The surface covered by this nanobody lay on a DUF3847 domain-containing protein from Eubacteriales. It comprised helical stretches, where charged side chains flanked aliphatic ones, and a C-terminal loop ending in phenylalanine, tyrosine and leucine.

Target sequence: MDRSHAQGQETRKRNEQARRELREQERAEREAQITTLRQIRQNPKSSPGEKLRAVELLLELEKQGYFYL

Starting binder: EVQLLESGGGEVQPGGSLRLSCAASGFSISLYFMSWYRQAPGKQREWVSTIGPAGRIKYAESVKGRFTISRDNAKNTLYLQMSSLRAEDTAVYYCAAIDILSGIIDPRREDAYDYWGQGTLVTVKP

This is the structural model for those sequences.
């Protein structure tokens, strides 16, 4: 009984840690995405279509909550 | 010339309501994070609320449930509806704007904002 309950608590803690770490990795990937899109929009060599698409994607990322609000 | 101009401040009794407006000129707010900050006498300026260009919203815990931020891009105006006002809400309220193309990831950072209004005073009587 005691070991089974302790094992359940340890499993729950590991799962919570793993979910937290995955969320942190996804945020870092989204931050890199935002940085790249800003660079495309601000690059003089980008075409007008690439610049427009970069803004559209930035707005989509904001809509999905990937800026730290 | 870029300008943010706040209005709607005044005196109000505790429990009362006020609506603040921030009219922008010289640029379109459509691609901007728009924020309200406030500064009480003798205190540091504090973040109140932000609304993003796609409409996502966040509030400081001290105002959550009592204040509502909104934007009207067609009128190029930001709003703050304040209700259930308390003495600690007494402050000068500032409108601020920063472009989604800026180098920030967290648009609640005060030091990232490029444009600021002059402020409007809200006084909640004791």

The structures and effects described here are a structural model's predictions, plausible but never verified by measurement. Residues are numbered sequentially along each chain, without an antibody scheme.

Initially, the binder's CDR1 and CDR2 gathered around target Leu59 and Glu62, while CDR3 offered its backbone to target Arg38 and its side chains to nearby hydrophobic groups. Each trial was compared with the parent, the best design up to that point.

When G52R was applied to the binder, predicted binding went down. Gly52 in CDR2 had only grazed target Glu62 and Leu69, and the variant could not be placed reliably. Arginine may have needed more room than this position offered.

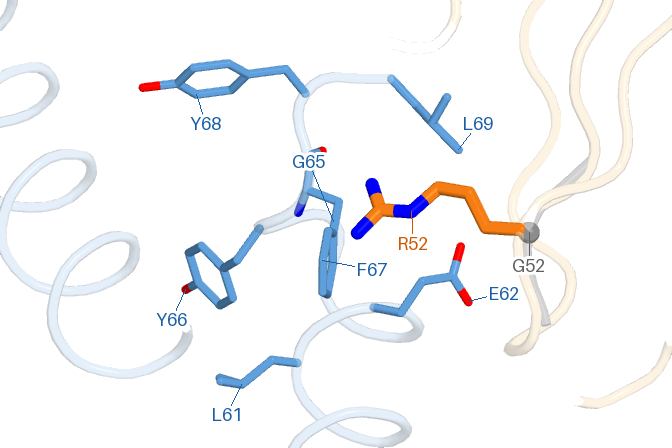
G52R is overlaid on the parent's pose near target Glu62 and Leu69, with the old residue gray, the new orange and the target's residues blue. Only one of the repeated predictions is pictured each time, with dashes for its possible hydrogen bonds; the discussion ignores those that don't recur across predictions.

As for L31I with P53L, the binder was predicted to hold more loosely. Binder Leu31 had rested against target Val55 and Leu59, and Pro53 against target Leu59 and Glu62. Both substitutions preserved hydrophobicity, suggesting that shape mattered, but no dependable structure emerged.

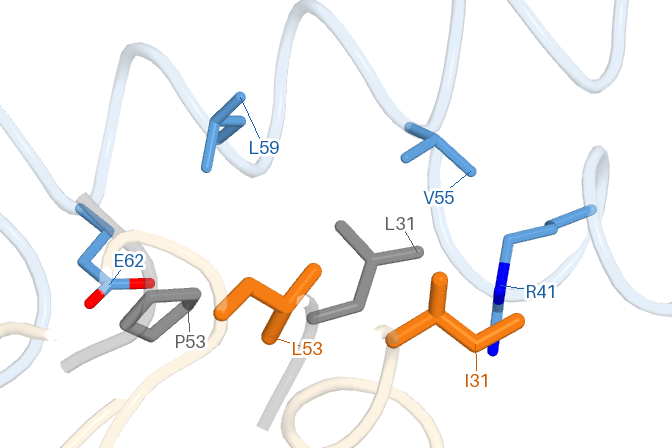
P53L and L31I are shown with target Val55, Leu59 and Glu62.

The binder bearing I100E was expected to engage less tightly than the parent. Ile100 in CDR3 had nestled among target Leu58, Leu59 and Phe67. The new arrangement was uncertain, but burying a carboxylate in that oily patch would probably be costly.

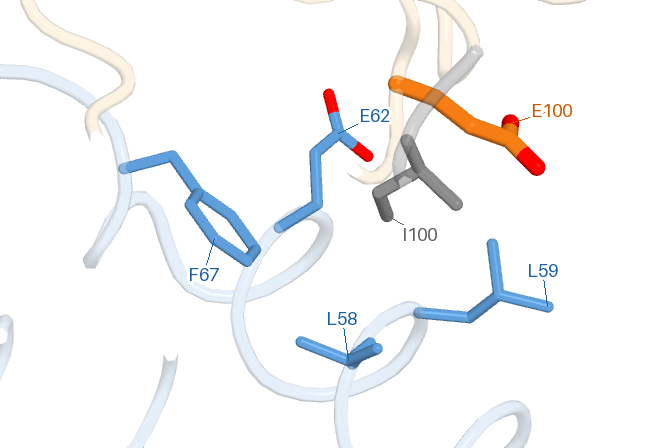
I100E appears beside target Leu58, Leu59 and Phe67.

With L101M and I104P applied, predicted binding rose greatly. Binder Leu101 had touched target Arg41 and hydrogen-bonded to Gln42; methionine lay against both, reached target Leu58 and Arg38, and bonded to Arg38 through its backbone. Pro104 gave up the backbone bond that Ile104 had made to that arginine, while binder Gly103 gained one. Longer reach and a stiffer loop may both have helped, and the pair was carried forward.

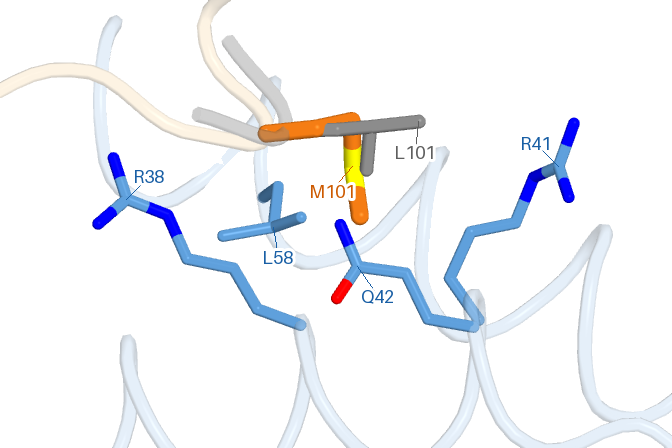
L101M is shown among target Arg38, Arg41, Gln42 and Leu58.

For P53K with I105W, the prediction was much looser binding. Binder Pro53 had met target Leu59 and Glu62, and Ile105 had fitted against target Glu31, Ile34 and Phe67. Either larger replacement could have crowded its site, though the complex was too uncertain to tell.

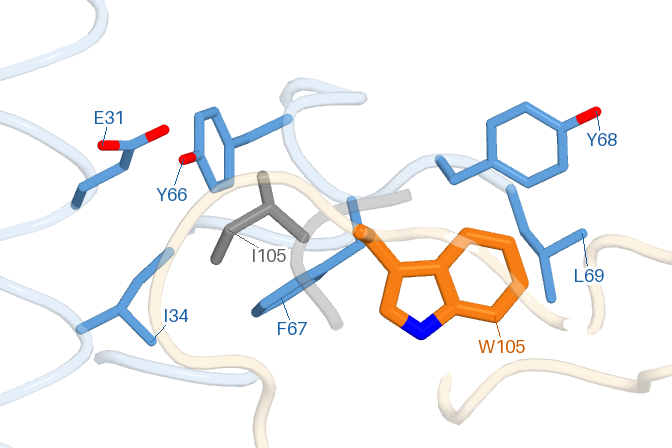
I105W is drawn with target Glu31, Ile34 and Phe67.

The binder bearing G103D and R108I engaged far less tightly in the model. Its Gly103 had made a backbone bond to target Arg38, whereas Arg108 had only brushed target Tyr68. No trustworthy placement resulted, so the loss of glycine's conformational freedom remained just one possible cause.

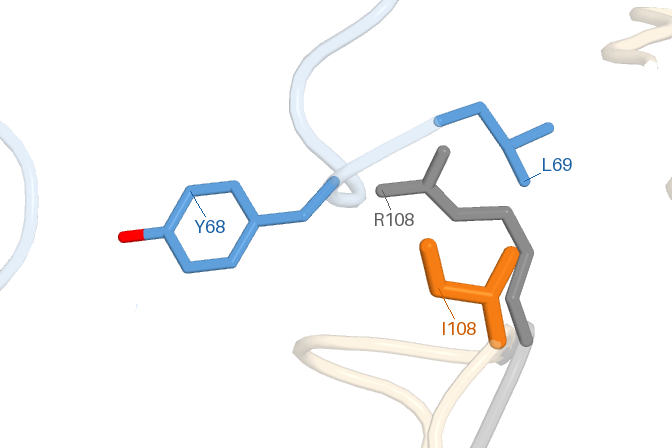
R108I appears near target Tyr68 and Leu69.

When G55D was introduced into CDR2, computed binding fell. Glycine and aspartate alike scarcely reached target Glu62, and CDR3 even gained contacts with target Leu59 and Gln42. The contacts did not explain the decline; charge repulsion or a strained turn might have.

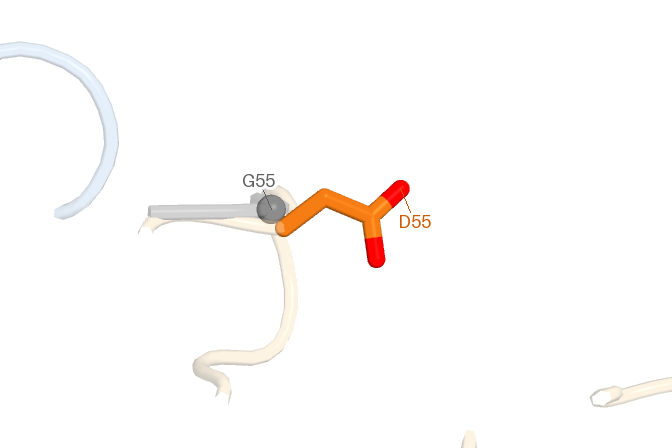
G55D is shown with no target residue close enough to draw.

In the case of F33V, P107W and R108L, the predicted hold was much looser. Binder Phe33 had leaned on target Glu62 and Phe67, but valine found no lasting partner. Trp107 kept proline's contact with target Phe67, added Glu62 and Leu69, and bonded backbone to backbone with Tyr68, while binder Leu108 met target Leu69. These additions apparently could not offset the losses, which included binder Ile100's contact with target Leu58.

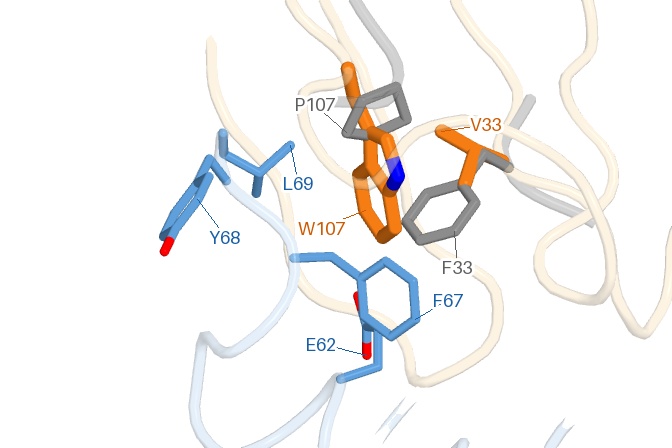
P107W and F33V are shown with target Glu62, Phe67, Tyr68 and Leu69.

The binder bearing R56F was predicted to engage more tightly than the parent. Arg56 in CDR2 had touched only target Gly65. Phenylalanine spread along target Glu62 through Gly65, reached Tyr68, and made a backbone bond to Glu62. A neutral side chain seemed to settle better over this helix end, and the substitution was kept.

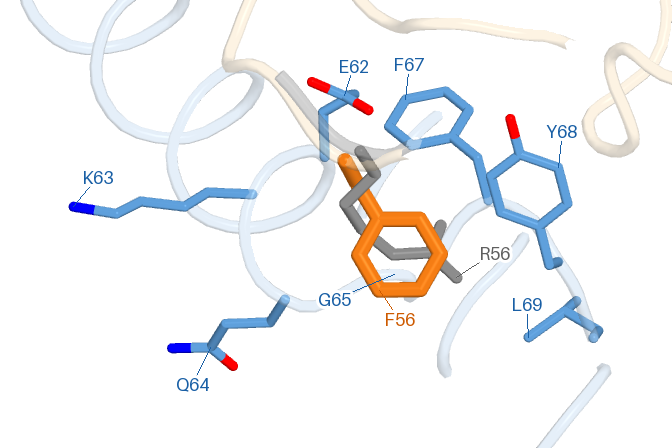
R56F is drawn beside target Glu62, Lys63, Gln64, Gly65 and Tyr68.

Once F56N, M101F and S102R were applied, predicted binding went up. Binder Asn56 traded some of the ring's packing for hydrogen bonds to the backbone of target Glu62 and Lys63, a natural role for an amide at a helix end. Phe101 retained target Arg41 and Leu58, added Val55, and shifted its backbone bond from Arg38 to Gln42. Arg102 kept serine's backbone bond to target Arg38, and binder Arg108 gained a bond to the backbone of target Tyr68. All three substitutions entered the parent, their separate contributions unresolved.

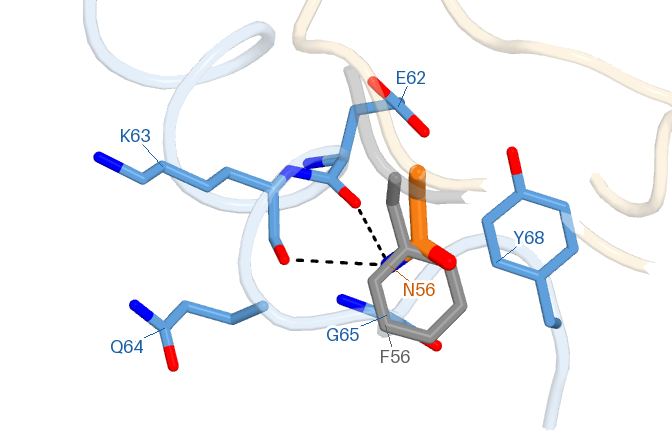
F56N appears with target Glu62, Lys63 and Tyr68.

As for I100W with F101Q, far looser binding was computed. Binder Ile100 and Phe101 had together covered target Val55, Leu58, Leu59 and Phe67. The variant had no credible placement; tryptophan may have overfilled the patch, and glutamine may have been too polar for it.

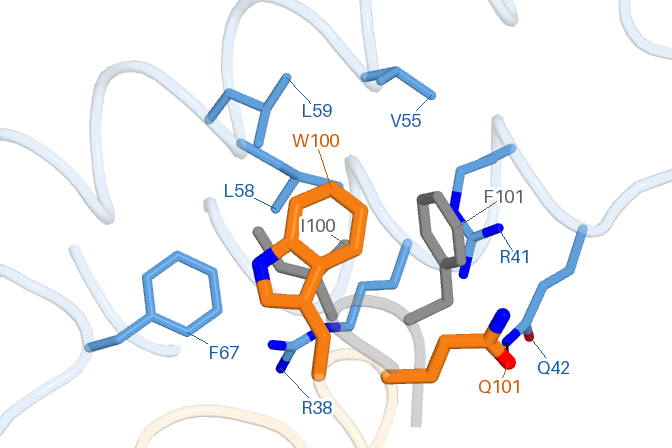
I100W and F101Q are shown against target Arg41, Val55, Leu58, Leu59 and Phe67.

The binder bearing A54M, R102Q and P104D was expected to engage far less tightly. Met54 lost alanine's packing against target Glu62, and binder Gly55 lost its bond to that glutamate, although Asn56 gained one. Contacts at binder positions 102 and 104 were unchanged. Crowding in CDR2, a slacker CDR3 or the more negative charge could have been responsible.

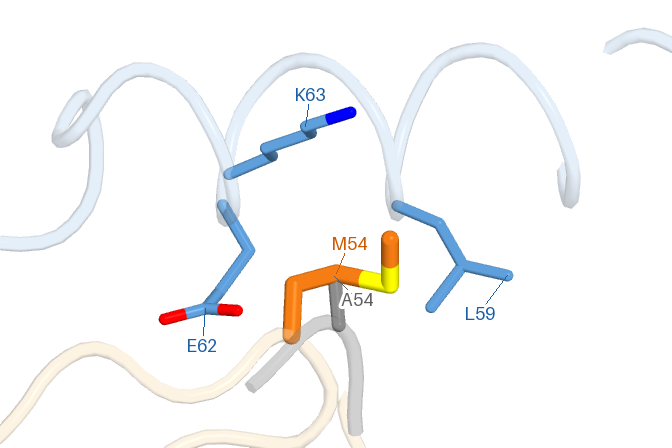
A54M is drawn with target Leu59, Glu62 and Lys63.

When K58V and D106P were applied, predicted binding dropped steeply. Binder Lys58 had lain against target Tyr68, and Asp106 had skimmed the target's last residues. Valine's shorter reach or proline's backbone constraint might account for this, but no reliable structure was available.

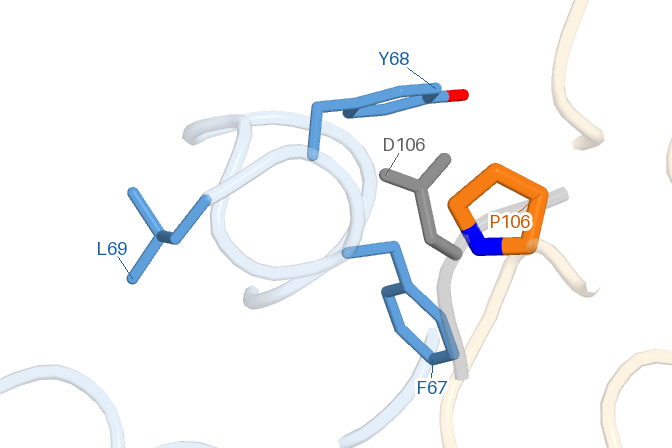
D106P is overlaid on the parent's pose near target Phe67, Tyr68 and Leu69.

For I100M, R102S and D106N, the modelled hold was looser. Met100 kept isoleucine's partners, Ser102 kept the backbone bond to target Arg38, and Asn106 remained peripheral. Binder Arg108, however, lost both its packing and its hydrogen bond with target Tyr68, suggesting an indirect cost.

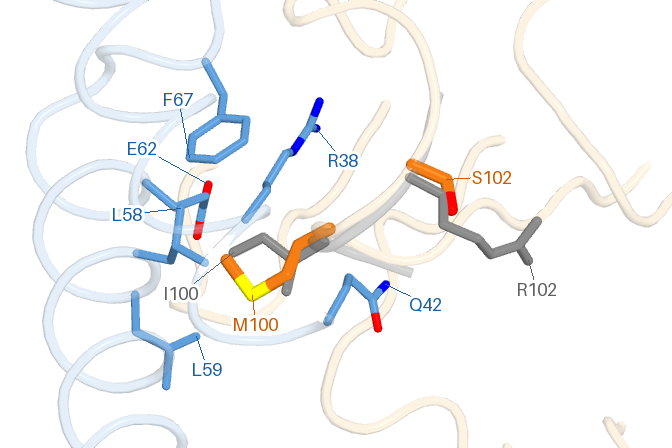
I100M and R102S appear with target Arg38, Leu58, Leu59 and Phe67.

The binder bearing I105L and D106R was predicted to engage far less tightly than the parent. Leu105 kept target Ile34 and Phe67 but lost Glu31. Arg106 formed a salt bridge with that glutamate, yet approached the like charge of target Arg27. Binder Arg102 and Arg108 also lost their bonds to target Arg38 and Tyr68, respectively, so the new ion pair apparently could not repay the disruption.

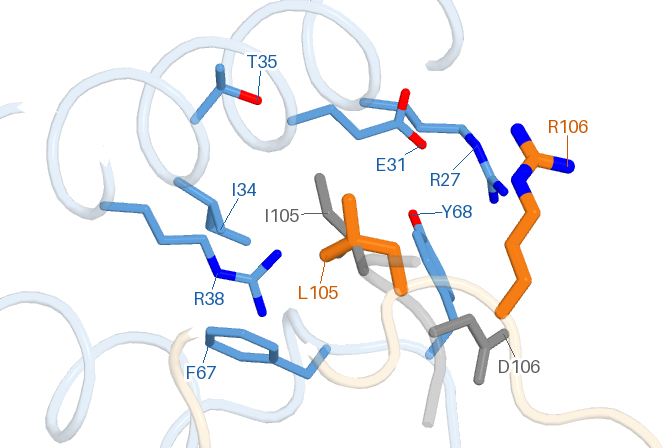
I105L and D106R are shown with target Arg27, Glu31, Ile34 and Phe67.

With L31P, P53L and K58R applied, computed binding fell sharply. Binder Leu31 and Pro53 had shared target Leu59, while Lys58 had supported target Tyr68. The new geometry was unresolved. Every variant replacing Pro53 had fared worse, though none had changed it alone.

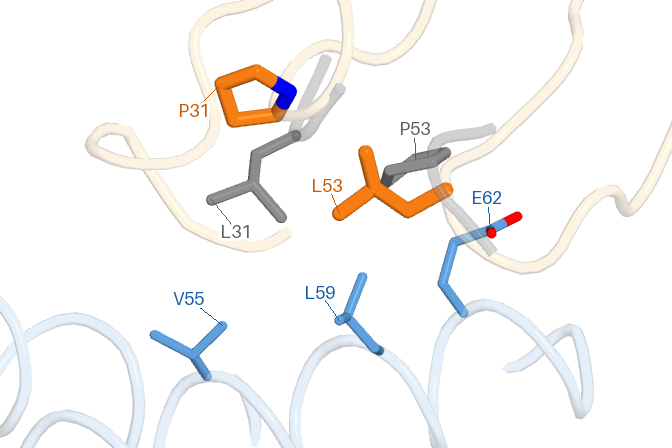
P53L and L31P are overlaid on the parent's pose beside target Val55, Leu59 and Glu62.

Regarding I105P, the binder was predicted to hold much more loosely. Its Ile105 had bridged target Glu31, Ile34 and Phe67, whereas proline maintained no contact. Binder Asn56 and Lys58 also slipped from target Tyr68, and new contacts with target Leu69 seemed poor compensation.

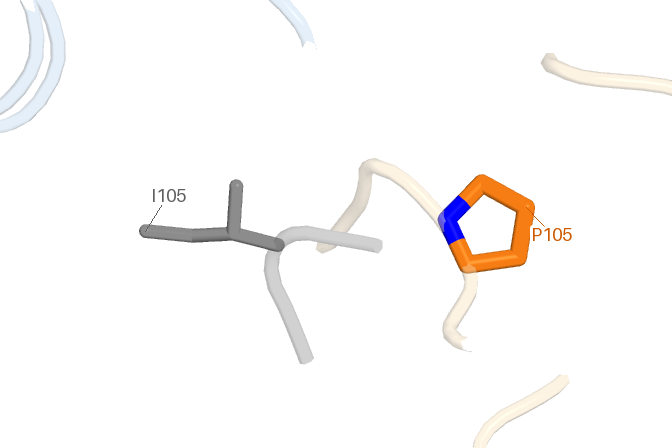
I105P is shown with the parent laid onto the variant's pose and no target residue near enough to draw.

The binder bearing G103M engaged far less tightly in the model. Met103 preserved glycine's backbone bond to target Arg38, but neighbouring Arg102 lost its own, and binder Asn56 lost its bond to target Lys63. A side chain here probably distorted the loop and shifted the binder's seating.

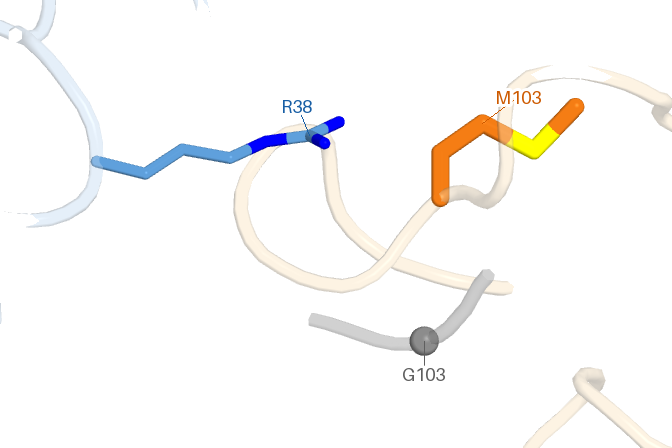
G103M appears beside target Arg38, with the parent laid onto the variant's pose.

The best design overall carried R56N, L101F, S102R and I104P, and its predicted binding was far stronger than that of the starting binder.

Final binder: EVQLLESGGGEVQPGGSLRLSCAASGFSISLYFMSWYRQAPGKQREWVSTIGPAGNIKYAESVKGRFTISRDNAKNTLYLQMSSLRAEDTAVYYCAAIDIFRGPIDPRREDAYDYWGQGTLVTVKP

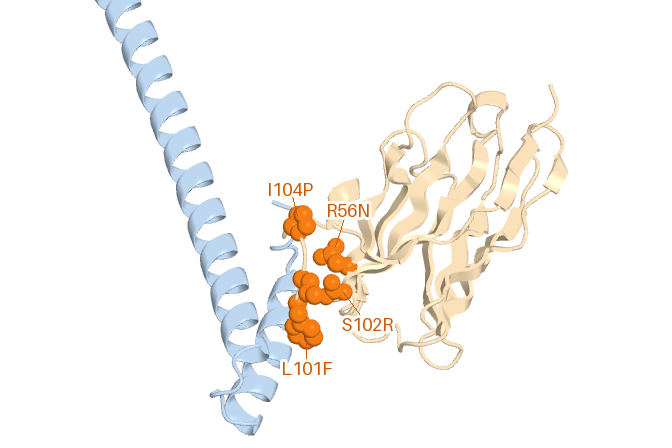
The whole final complex is shown with the target pale blue, the binder pale orange and the side chains that differ from the start as orange spheres.

The predictions favored a binder that covered the target's hydrophobic surface with well-fitted CDR3 side chains: isoleucine at 100 against target Leu58, Leu59 and Phe67, phenylalanine or methionine at 101 against target Arg41 and Leu58, and isoleucine at 105 against target Ile34 and Phe67. Target Arg38 was best served by backbone hydrogen bonds from a loop containing Gly103 and Pro104. Around target Glu62, the preferred binder kept Phe33 and compact residues at 52 through 55, with a neutral side chain at 56 able to pack or hydrogen-bond at the helix end, while its Lys58 and Arg108 held target Tyr68. The predictions argued against negative charge at binder position 100, proline at 105, bulky or charged replacements for the glycines at 52, 55 and 103, and new peripheral contacts gained at the expense of established ones.